# Side-chain requirements for a nanobody against a DUF736 domain-containing protein

The target, a DUF736 domain-containing protein, has the sequence: MAQIGTFTVKNGTYTGTIRTMTINVKAQLVPNKDKGSDGAPHFRLYAGGAELGAAWRQDSKDGETPYLAVRLDDPSFAAPVRAAFFENENEGTGVLVWNRPKAG

The starting binder, a nanobody (VHH), has the sequence: QLQLVESGGGLVQPGGSLRLSCEASGFTYDIIFSYWYRQAPGKQRELVAFIVSSGGTEYADSVKGRFTISRDNAKNTVYLQMNSLRPEDTAIYYCAKDVVVRRGLEDYWGKGTPVTVSS

Here is the predicted structure of the unmutated complex.
Amino acid sequence: MAQIGTFTVKNGTYTGTIRTMTINVKAQLVPNKDKGSDGAPHFRLYAGGAELGAAWRQDSKDGETPYLAVRLDDPSFAAPVRAAFFENENEGTGVLVWNRPKAG
Amino acid sequence: QLQLVESGGGLVQPGGSLRLSCEASGFTYDIIFSYWYRQAPGKQRELVAFIVSSGGTEYADSVKGRFTISRDNAKNTVYLQMNSLRPEDTAIYYCAKDVVVRRGLEDYWGKGTPVTVSS
């Protein structure tokens, strides 16, 4: 499991950096105001002008701090990246966490 | 431990239909993504479909319009409705789920259910 990004929030938008061995980009999680479908993502994730992915807000089962389910995809990726975004409401921050899928 | 059990696979003729089920049991964590993967003999495992717990779905291009992923949260079950089956859909189909555990991300896999599409 790896933390691949750190973000801070202002006015509902998270801004930060996604960094791995091959990725180092500024990124934003921008609220999605689209009301068109029930499955629509709650945020879209951008790097510069390019949309890299989407995020869906999840309420935790224990009623604790909500988090986001995040999916990233780009032509340069071998496969879509699946991640979770954990908020720290007290600090106005968040971290993006990834884990390598098991081979099955 | 979260356990995933697939069912509903079998032998079917081309053009037929099958409905796969993936029932989750054991301790309960926050499931954020549920998936169907498949692996044909001699090939790499490939994503077939996924569903976000909030309802969003995506499909591999090869199955769009033929396969539908859905869920029944009351039964802790995810389904794959497979219509207009083709011989190339022959594979072992695996259910997988990503879960959040104490601010970490973990994945769980079923043992698979075989599907054979043949005359």

The site spans several target strands, where W56, Y67, A69, V70, A83, A84 and F86 offer aromatic and aliphatic surface beside the polar Q58 and the basic R71 and R82. The target's S60–K61 loop and C-terminal tail also take part. All three of the binder's complementarity-determining regions (CDRs) meet this surface, as do a few framework residues.

All structures and binding outcomes are computed predictions rather than measurements. Numbering is sequential along each chain and follows no antibody scheme. Each design makes one or two swaps in the parent, the best binder up to that point, and is compared with it.

## 1. D98Q

With D98Q, the modelled complex seems far more loosely bound. In the parent, D98 of CDR3 forms a salt bridge with target R82, whereas the new design cannot be placed reliably on the target. Glutamine is polar but uncharged, which suggests that R82 needs a negative partner here. The starting design remains the parent.

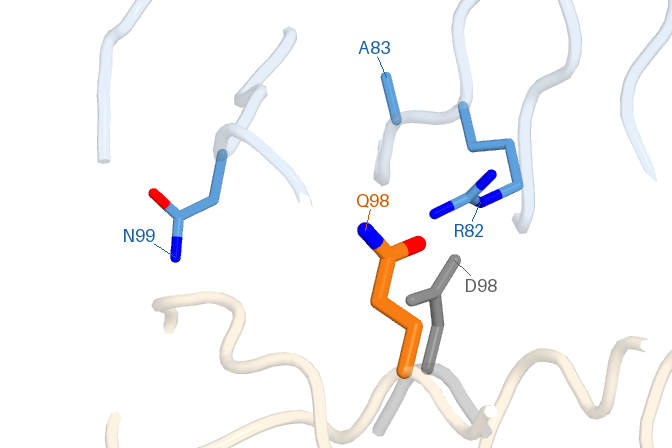
D98Q beside target R82, A83 and N99, with the old side chain in gray, the new one in orange and target residues in blue. Throughout, dashed lines are the polar contacts of just the one model drawn; the text follows the consensus of the predictions, so the two can differ.

## 2. D30S and G56D

If D30S and G56D are made, the parent is expected to remain much the better binder. Its D30, in CDR1, lies against target S60, K61 and Y67, hydrogen bonding to Y67 and the K61 backbone, while its G56, in CDR2, only grazes target G39. No dependable binding mode emerges after the swaps. Serine may be too short to keep those bonds, or aspartate may be poorly tolerated in place of glycine.

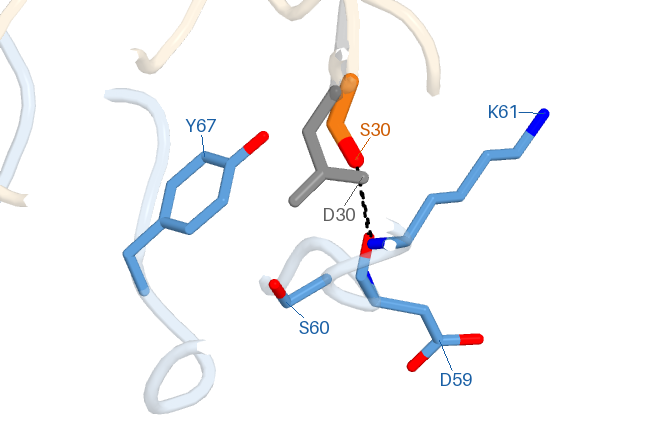
D30S near target D59, S60, K61 and Y67.

## 3. I32L and F33Y

The verdict on I32L and F33Y, both in CDR1, is improved predicted binding. L32 keeps the contacts with target Q58 and A69 and exchanges Y67 for A84. F33 rests on target A69 and V70, whereas Y33 lies against A69, R82 and A83 and hydrogen bonds to the backbones of V70 and A83.

Elsewhere, the binder's I31 backbone gains a bond to target Q58, R103 bonds to target N88, and L105 reaches target A84. The pair plausibly seats CDR1 better over the small side chains of the strands, although neither swap can be credited alone. This design becomes the parent.

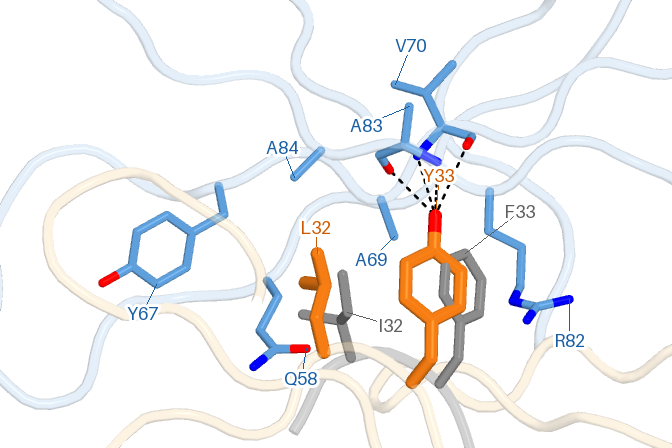
I32L and F33Y among target Q58, Y67, A69, V70, R82, A83 and A84.

## 4. L32K and R103Q

According to the structural model, L32K with R103Q greatly decreases binding. The parent's L32 touches target Q58, A69 and A84, and its R103, in CDR3, lies on target F86 and bonds to N88 and the E87 backbone. The new design has no trustworthy placement and is discarded. Burying a charged lysine against alanines is a likely cost, though the shorter glutamine may contribute.

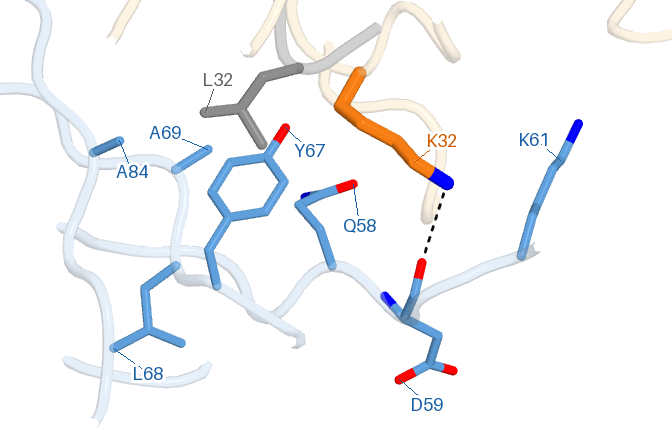
L32K with target Q58, Y67, A69 and A84.

## 5. S54R

With S54R, the predicted complex seems more loosely bound. S54 in CDR2 only skirts the target around W56 and R57, while arginine reaches target Q58 and forms a salt bridge with D59. Binder L32 also gains target Y67, but V52 leaves target W56, and the bonds from I31 to target Q58 and from R103 to target N88 disappear. The new ion pair apparently does not repay this disturbance, and the parent stands.

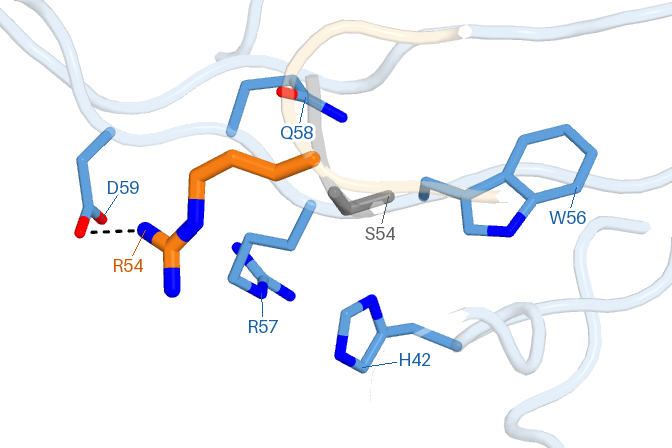
S54R beside target H42, W56, R57, Q58 and D59.

## 6. V52M and E106S

If V52M and E106S go ahead, the parent stays the better predicted binder. Valine and methionine at CDR2 position 52 both meet target W56, and CDR3 position 106 stays marginal to target N99. The differences lie elsewhere: binder E58 and D107 gain salt bridges to target R82 and K102, but I31, Y37 and F50 lose their respective interactions with target Q58, R82 and R71. The longer methionine may shift the interface, although its effect is not isolated.

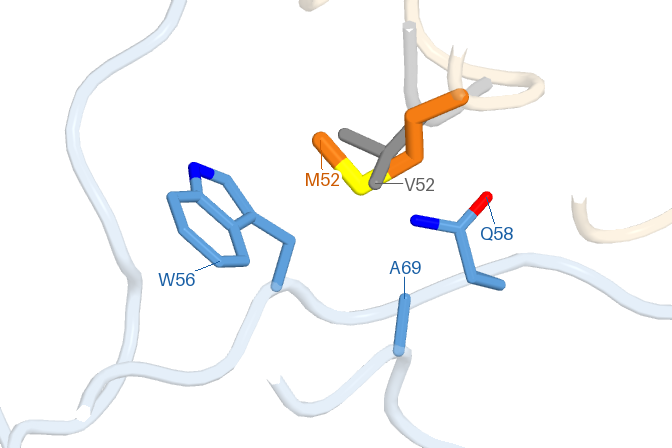
V52M near target W56, Q58 and A69.

## 7. E58Y and R103S

For E58Y with R103S, the computed verdict is worsened binding. In CDR2, tyrosine gives up the salt bridge of E58 with target R71 and rests on P80 instead. In CDR3, serine loses the arginine's bonds to target E87 and N88 and hardly reaches F86. Either loss could explain the result, and neither swap is kept.

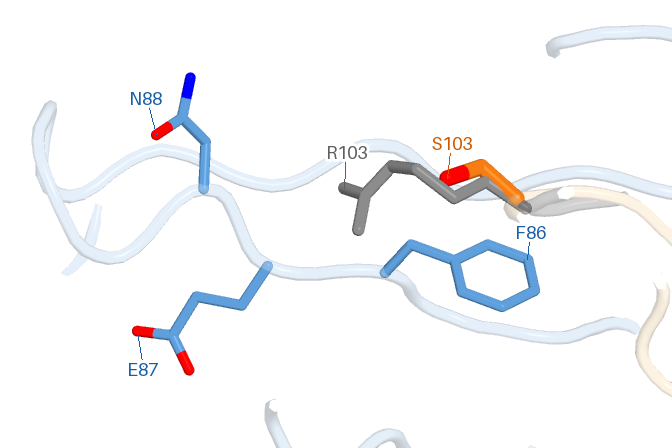
R103S beside target F86, E87 and N88.

## 8. L32V and D107Q

The model indicates that L32V with D107Q sharply decreases binding. The smaller valine touches target Y67 and A69 but loses Q58 and A84. In CDR3, Q107 keeps target P101 and a bond to the K102 backbone, yet lacks the aspartate's packing and main-chain bond to K102. Hydrogen bonds from binder D30, I31 and Y37 also vanish. The fit seems to loosen at both the strands and the tail, and the parent is retained.

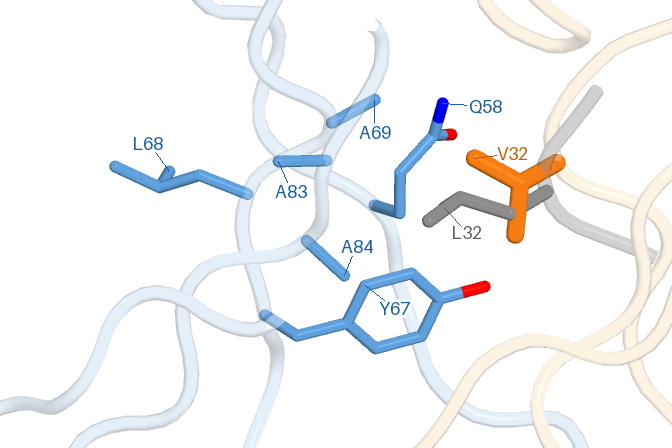
L32V among target Q58, Y67, A69 and A84.

## 9. L32I and D107E

With L32I and D107E, the computed complex appears much more loosely bound. Isoleucine again meets target Y67 rather than A84, and E107 loses the same hold on target K102 as glutamine does. Binder D30 parts from target Y67, and I31 loses its bond to target Q58. Since hydrophobicity and charge are preserved, side-chain shape probably matters at one or both positions. The parent is unchanged.

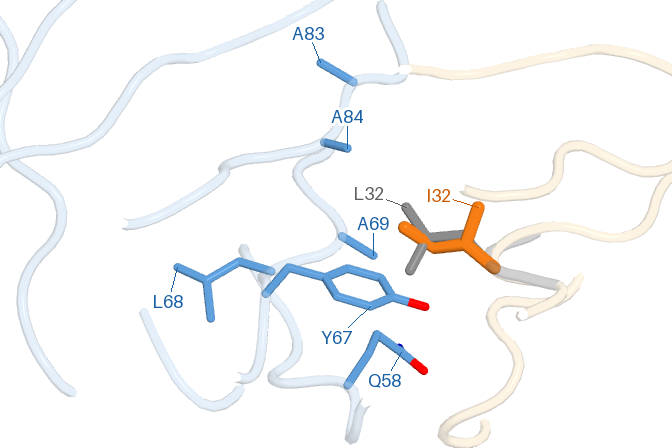
L32I among target Q58, Y67, A69 and A84.

## 10. Y35Q

If Y35Q is made, the parent is predicted to be outperformed as a binder. The parent's Y35, in CDR1, merely leans on target R82, whereas glutamine both touches it and hydrogen bonds to it. A flexible amide presumably presents its oxygen to the guanidinium group more readily than a rigid ring can. The swap is carried forward.

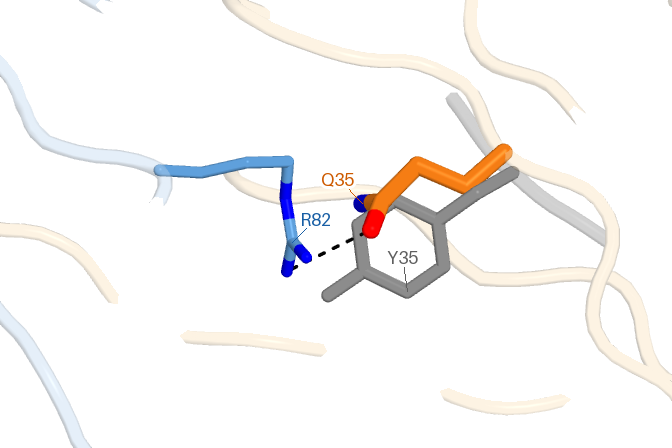
Y35Q beside target R82.

## 11. I31L and Y33K

The verdict on I31L and Y33K is severely worsened predicted binding. The parent's I31 bonds to target Q58 through its backbone, which leucine could in principle also do, while Y33 covers target A69, R82 and A83. The new design finds no reliable orientation and is dropped. Lysine is the likelier cause, as it removes the ring and would put positive charge beside R82, but I31L cannot be excluded.

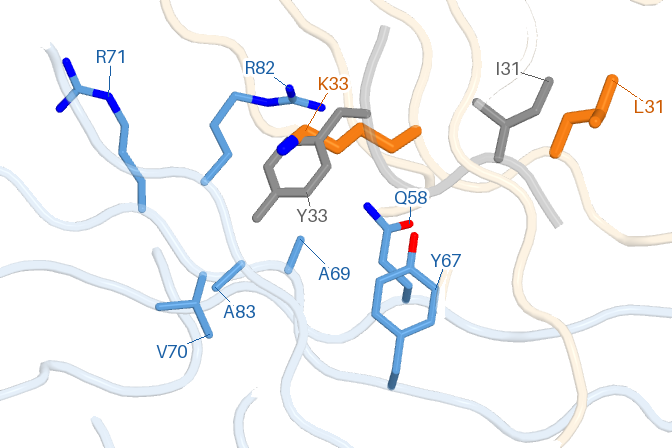
I31L and Y33K with target Q58, A69, V70, R82 and A83.

## 12. S53G and E58T

According to the model, S53G with E58T increases binding. Both lie in CDR2. S53 touches and bonds to target Q58, and glycine maintains a bond through its backbone. T58 replaces the salt bridge to target R71 with a hydrogen bond and nestles against both R71 and P80, while binder D107 gains a bond to target N99. Threonine may suit this spot because, unlike tyrosine, it engages both neighbors, and glycine may let the loop settle. Both swaps enter the parent, with their separate shares unknown.

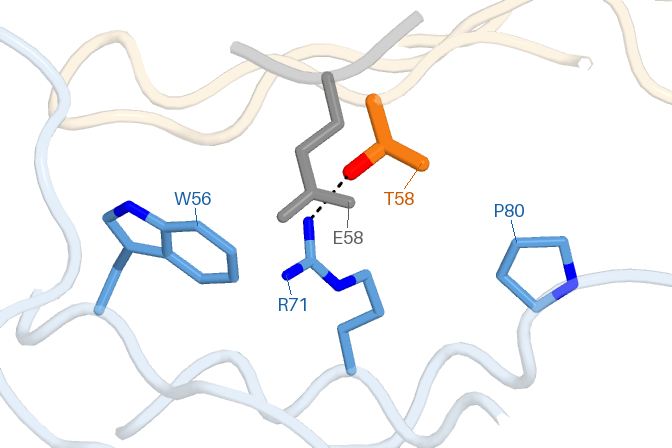
E58T near target W56, R71 and P80.

## 13. D30E

With D30E, the modelled complex seems less tightly bound. Glutamate reproduces the aspartate's contacts with target S60, K61 and Y67, including the hydrogen bonds, so the contacts do not explain the decline. D30 is kept.

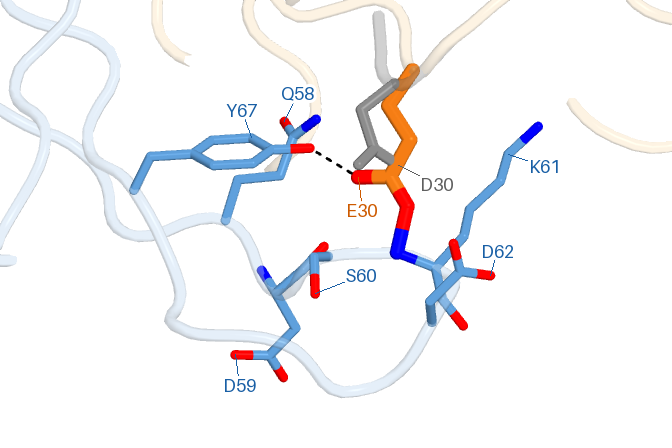
D30E beside target S60, K61, D62 and Y67.

## 14. Y33I and R103G

If Y33I and R103G are introduced, the parent remains by far the better predicted binder. Of the tyrosine's partners, I33 retains only target R82, losing A69 and the backbone bonds to V70 and A83. G103 gives up the arginine's packing and hydrogen bond at target F86. Binder D30 also loses target S60, and D107 its bond to target N99. A branched side chain probably cannot cover the strands as a ring does, though glycine may add to the loss.

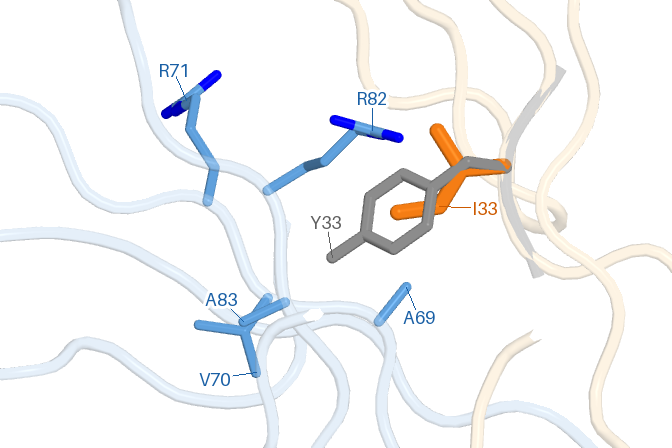
Y33I among target A69, V70, R71, R82 and A83.

## 15. V52I and G104V

For V52I with G104V, the predicted verdict is weaker binding. I52 keeps target W56 but loses A69, while V104 in CDR3 rests on target M1, which glycine scarcely reaches. Binder S54 and L105 gain contacts, but T58 no longer lies against target R71 and R103 loses its bond to target F86. The added bulk may displace useful neighbors, and the parent stands.

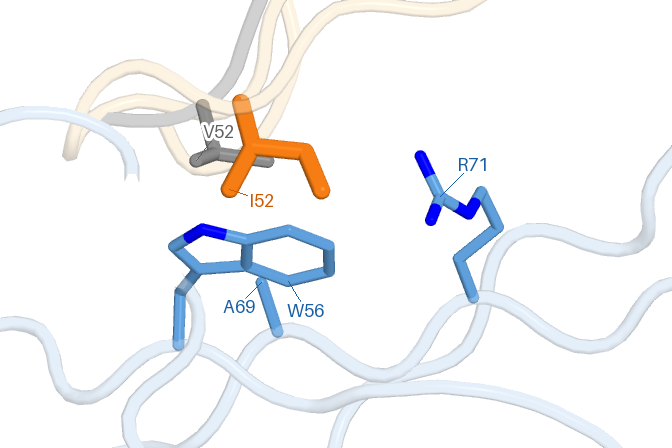
V52I near target W56, A69 and R71.

## 16. Y33I and E106S

In the structural model, Y33I with E106S greatly reduces binding. No credible complex is obtained, and the design is set aside. The parent's E106 only brushes target N99, whereas its Y33 is closely engaged with the strands. Together with design 14, this points toward loss of the ring, although Y33I is not tested alone.

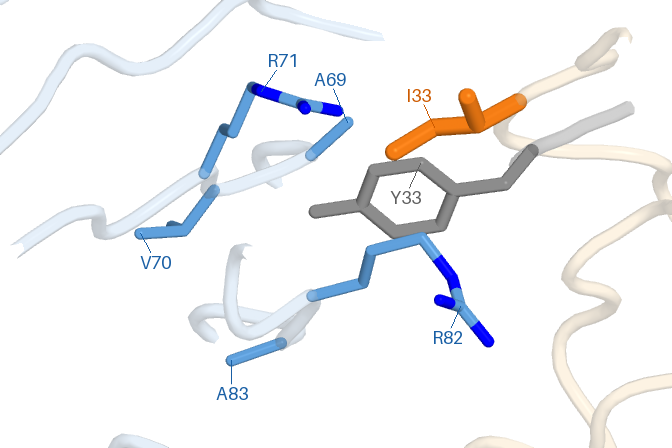
Y33I with target A69, V70, R71, R82 and A83.

## 17. Y33F and R103K

With Y33F and R103K, the predicted complex seems about as tightly bound. F33 still covers target A69, R82 and A83, without the tyrosine's hydrogen bonds, and K103 only grazes target F86, where arginine packs and bonds. Unless the swaps offset each other, the ring matters more than its hydroxyl, and the contacts of R103 are largely dispensable. The parent is kept.

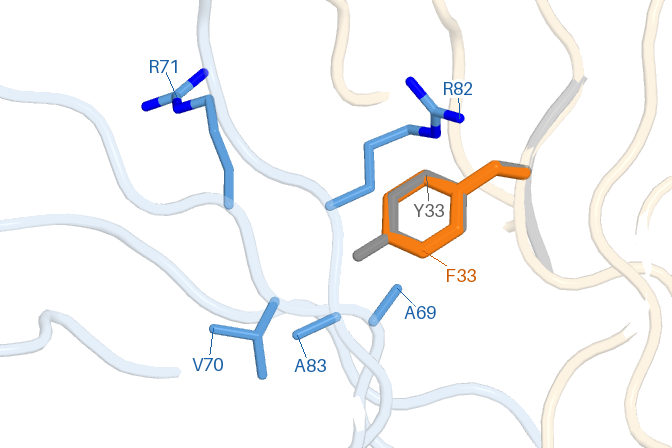
Y33F among target A69, V70, R71, R82 and A83.

## 18. G104S and L105R

If G104S and L105R go ahead, the parent is expected to stay much the stronger binder. Position 104 remains peripheral. L105 rests on target A84, whereas arginine leaves it, bonds to the backbones of target R82 and N99, and brings its charge close to that of R82. Binder R103 and D107 lose their bonds to target F86 and N99. Repulsion and lost nonpolar contact probably outweigh the new bonds.

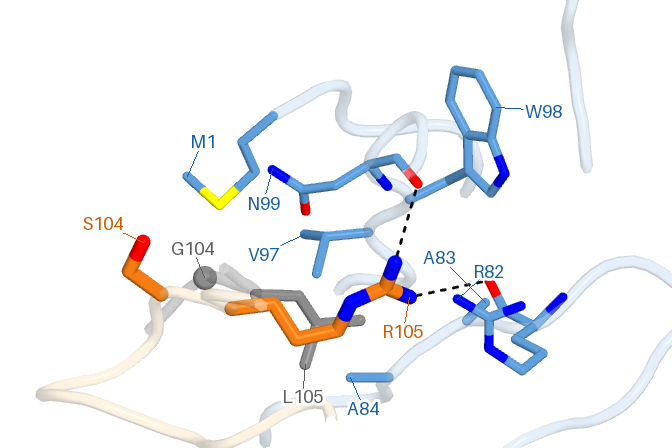
G104S and L105R near target M1, R82, A84 and N99.

## The final design and the preferences of the site

The best design is design 12, which carries I32L, F33Y, Y35Q, S53G and E58T and is predicted to bind far better than the starting nanobody.

Its sequence is: QLQLVESGGGLVQPGGSLRLSCEASGFTYDILYSQWYRQAPGKQRELVAFIVGSGGTTYADSVKGRFTISRDNAKNTVYLQMNSLRPEDTAIYYCAKDVVVRRGLEDYWGKGTPVTVSS

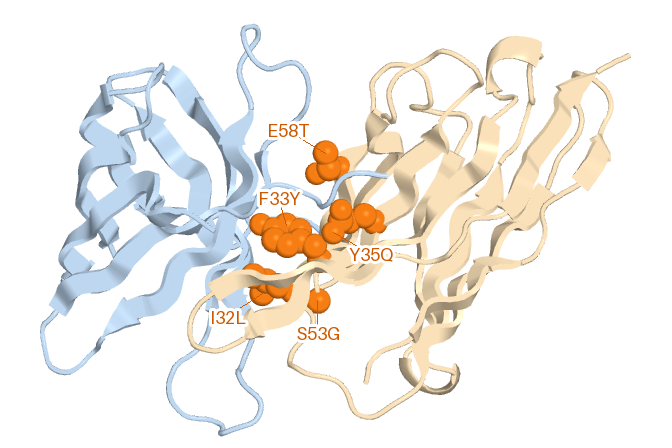
The whole final complex, with the target in pale blue, the binder in pale orange and side chains that differ from the start as orange spheres.

The predictions favor a binder that covers the target's alanine-rich strands with well-fitted nonpolar groups: leucine at 32, an aromatic ring at 33 and leucine at 105. Around target R82 they favor negative charge and hydrogen-bond acceptors, supplied by binder D98, Q35 and Y37. At the edges, short aspartates at binder positions 30 and 107 hold the target's K61 loop and its tail. In CDR2, the compact V52, G53 and T58 suit target W56, Q58 and R71. The evidence is most direct at binder positions 30, 35, 54 and 98, where swaps are made singly.

The predictions disfavor neutralizing D98 and placing arginine at 54. On the evidence of paired swaps, they also disfavor positive charge at 32, 33 or 105, loss of the ring at 33, and larger side chains at 52 or 107. Even conservative replacements can lower predicted binding at this site, and a new salt bridge seems to offer little when it comes at the expense of the existing fit.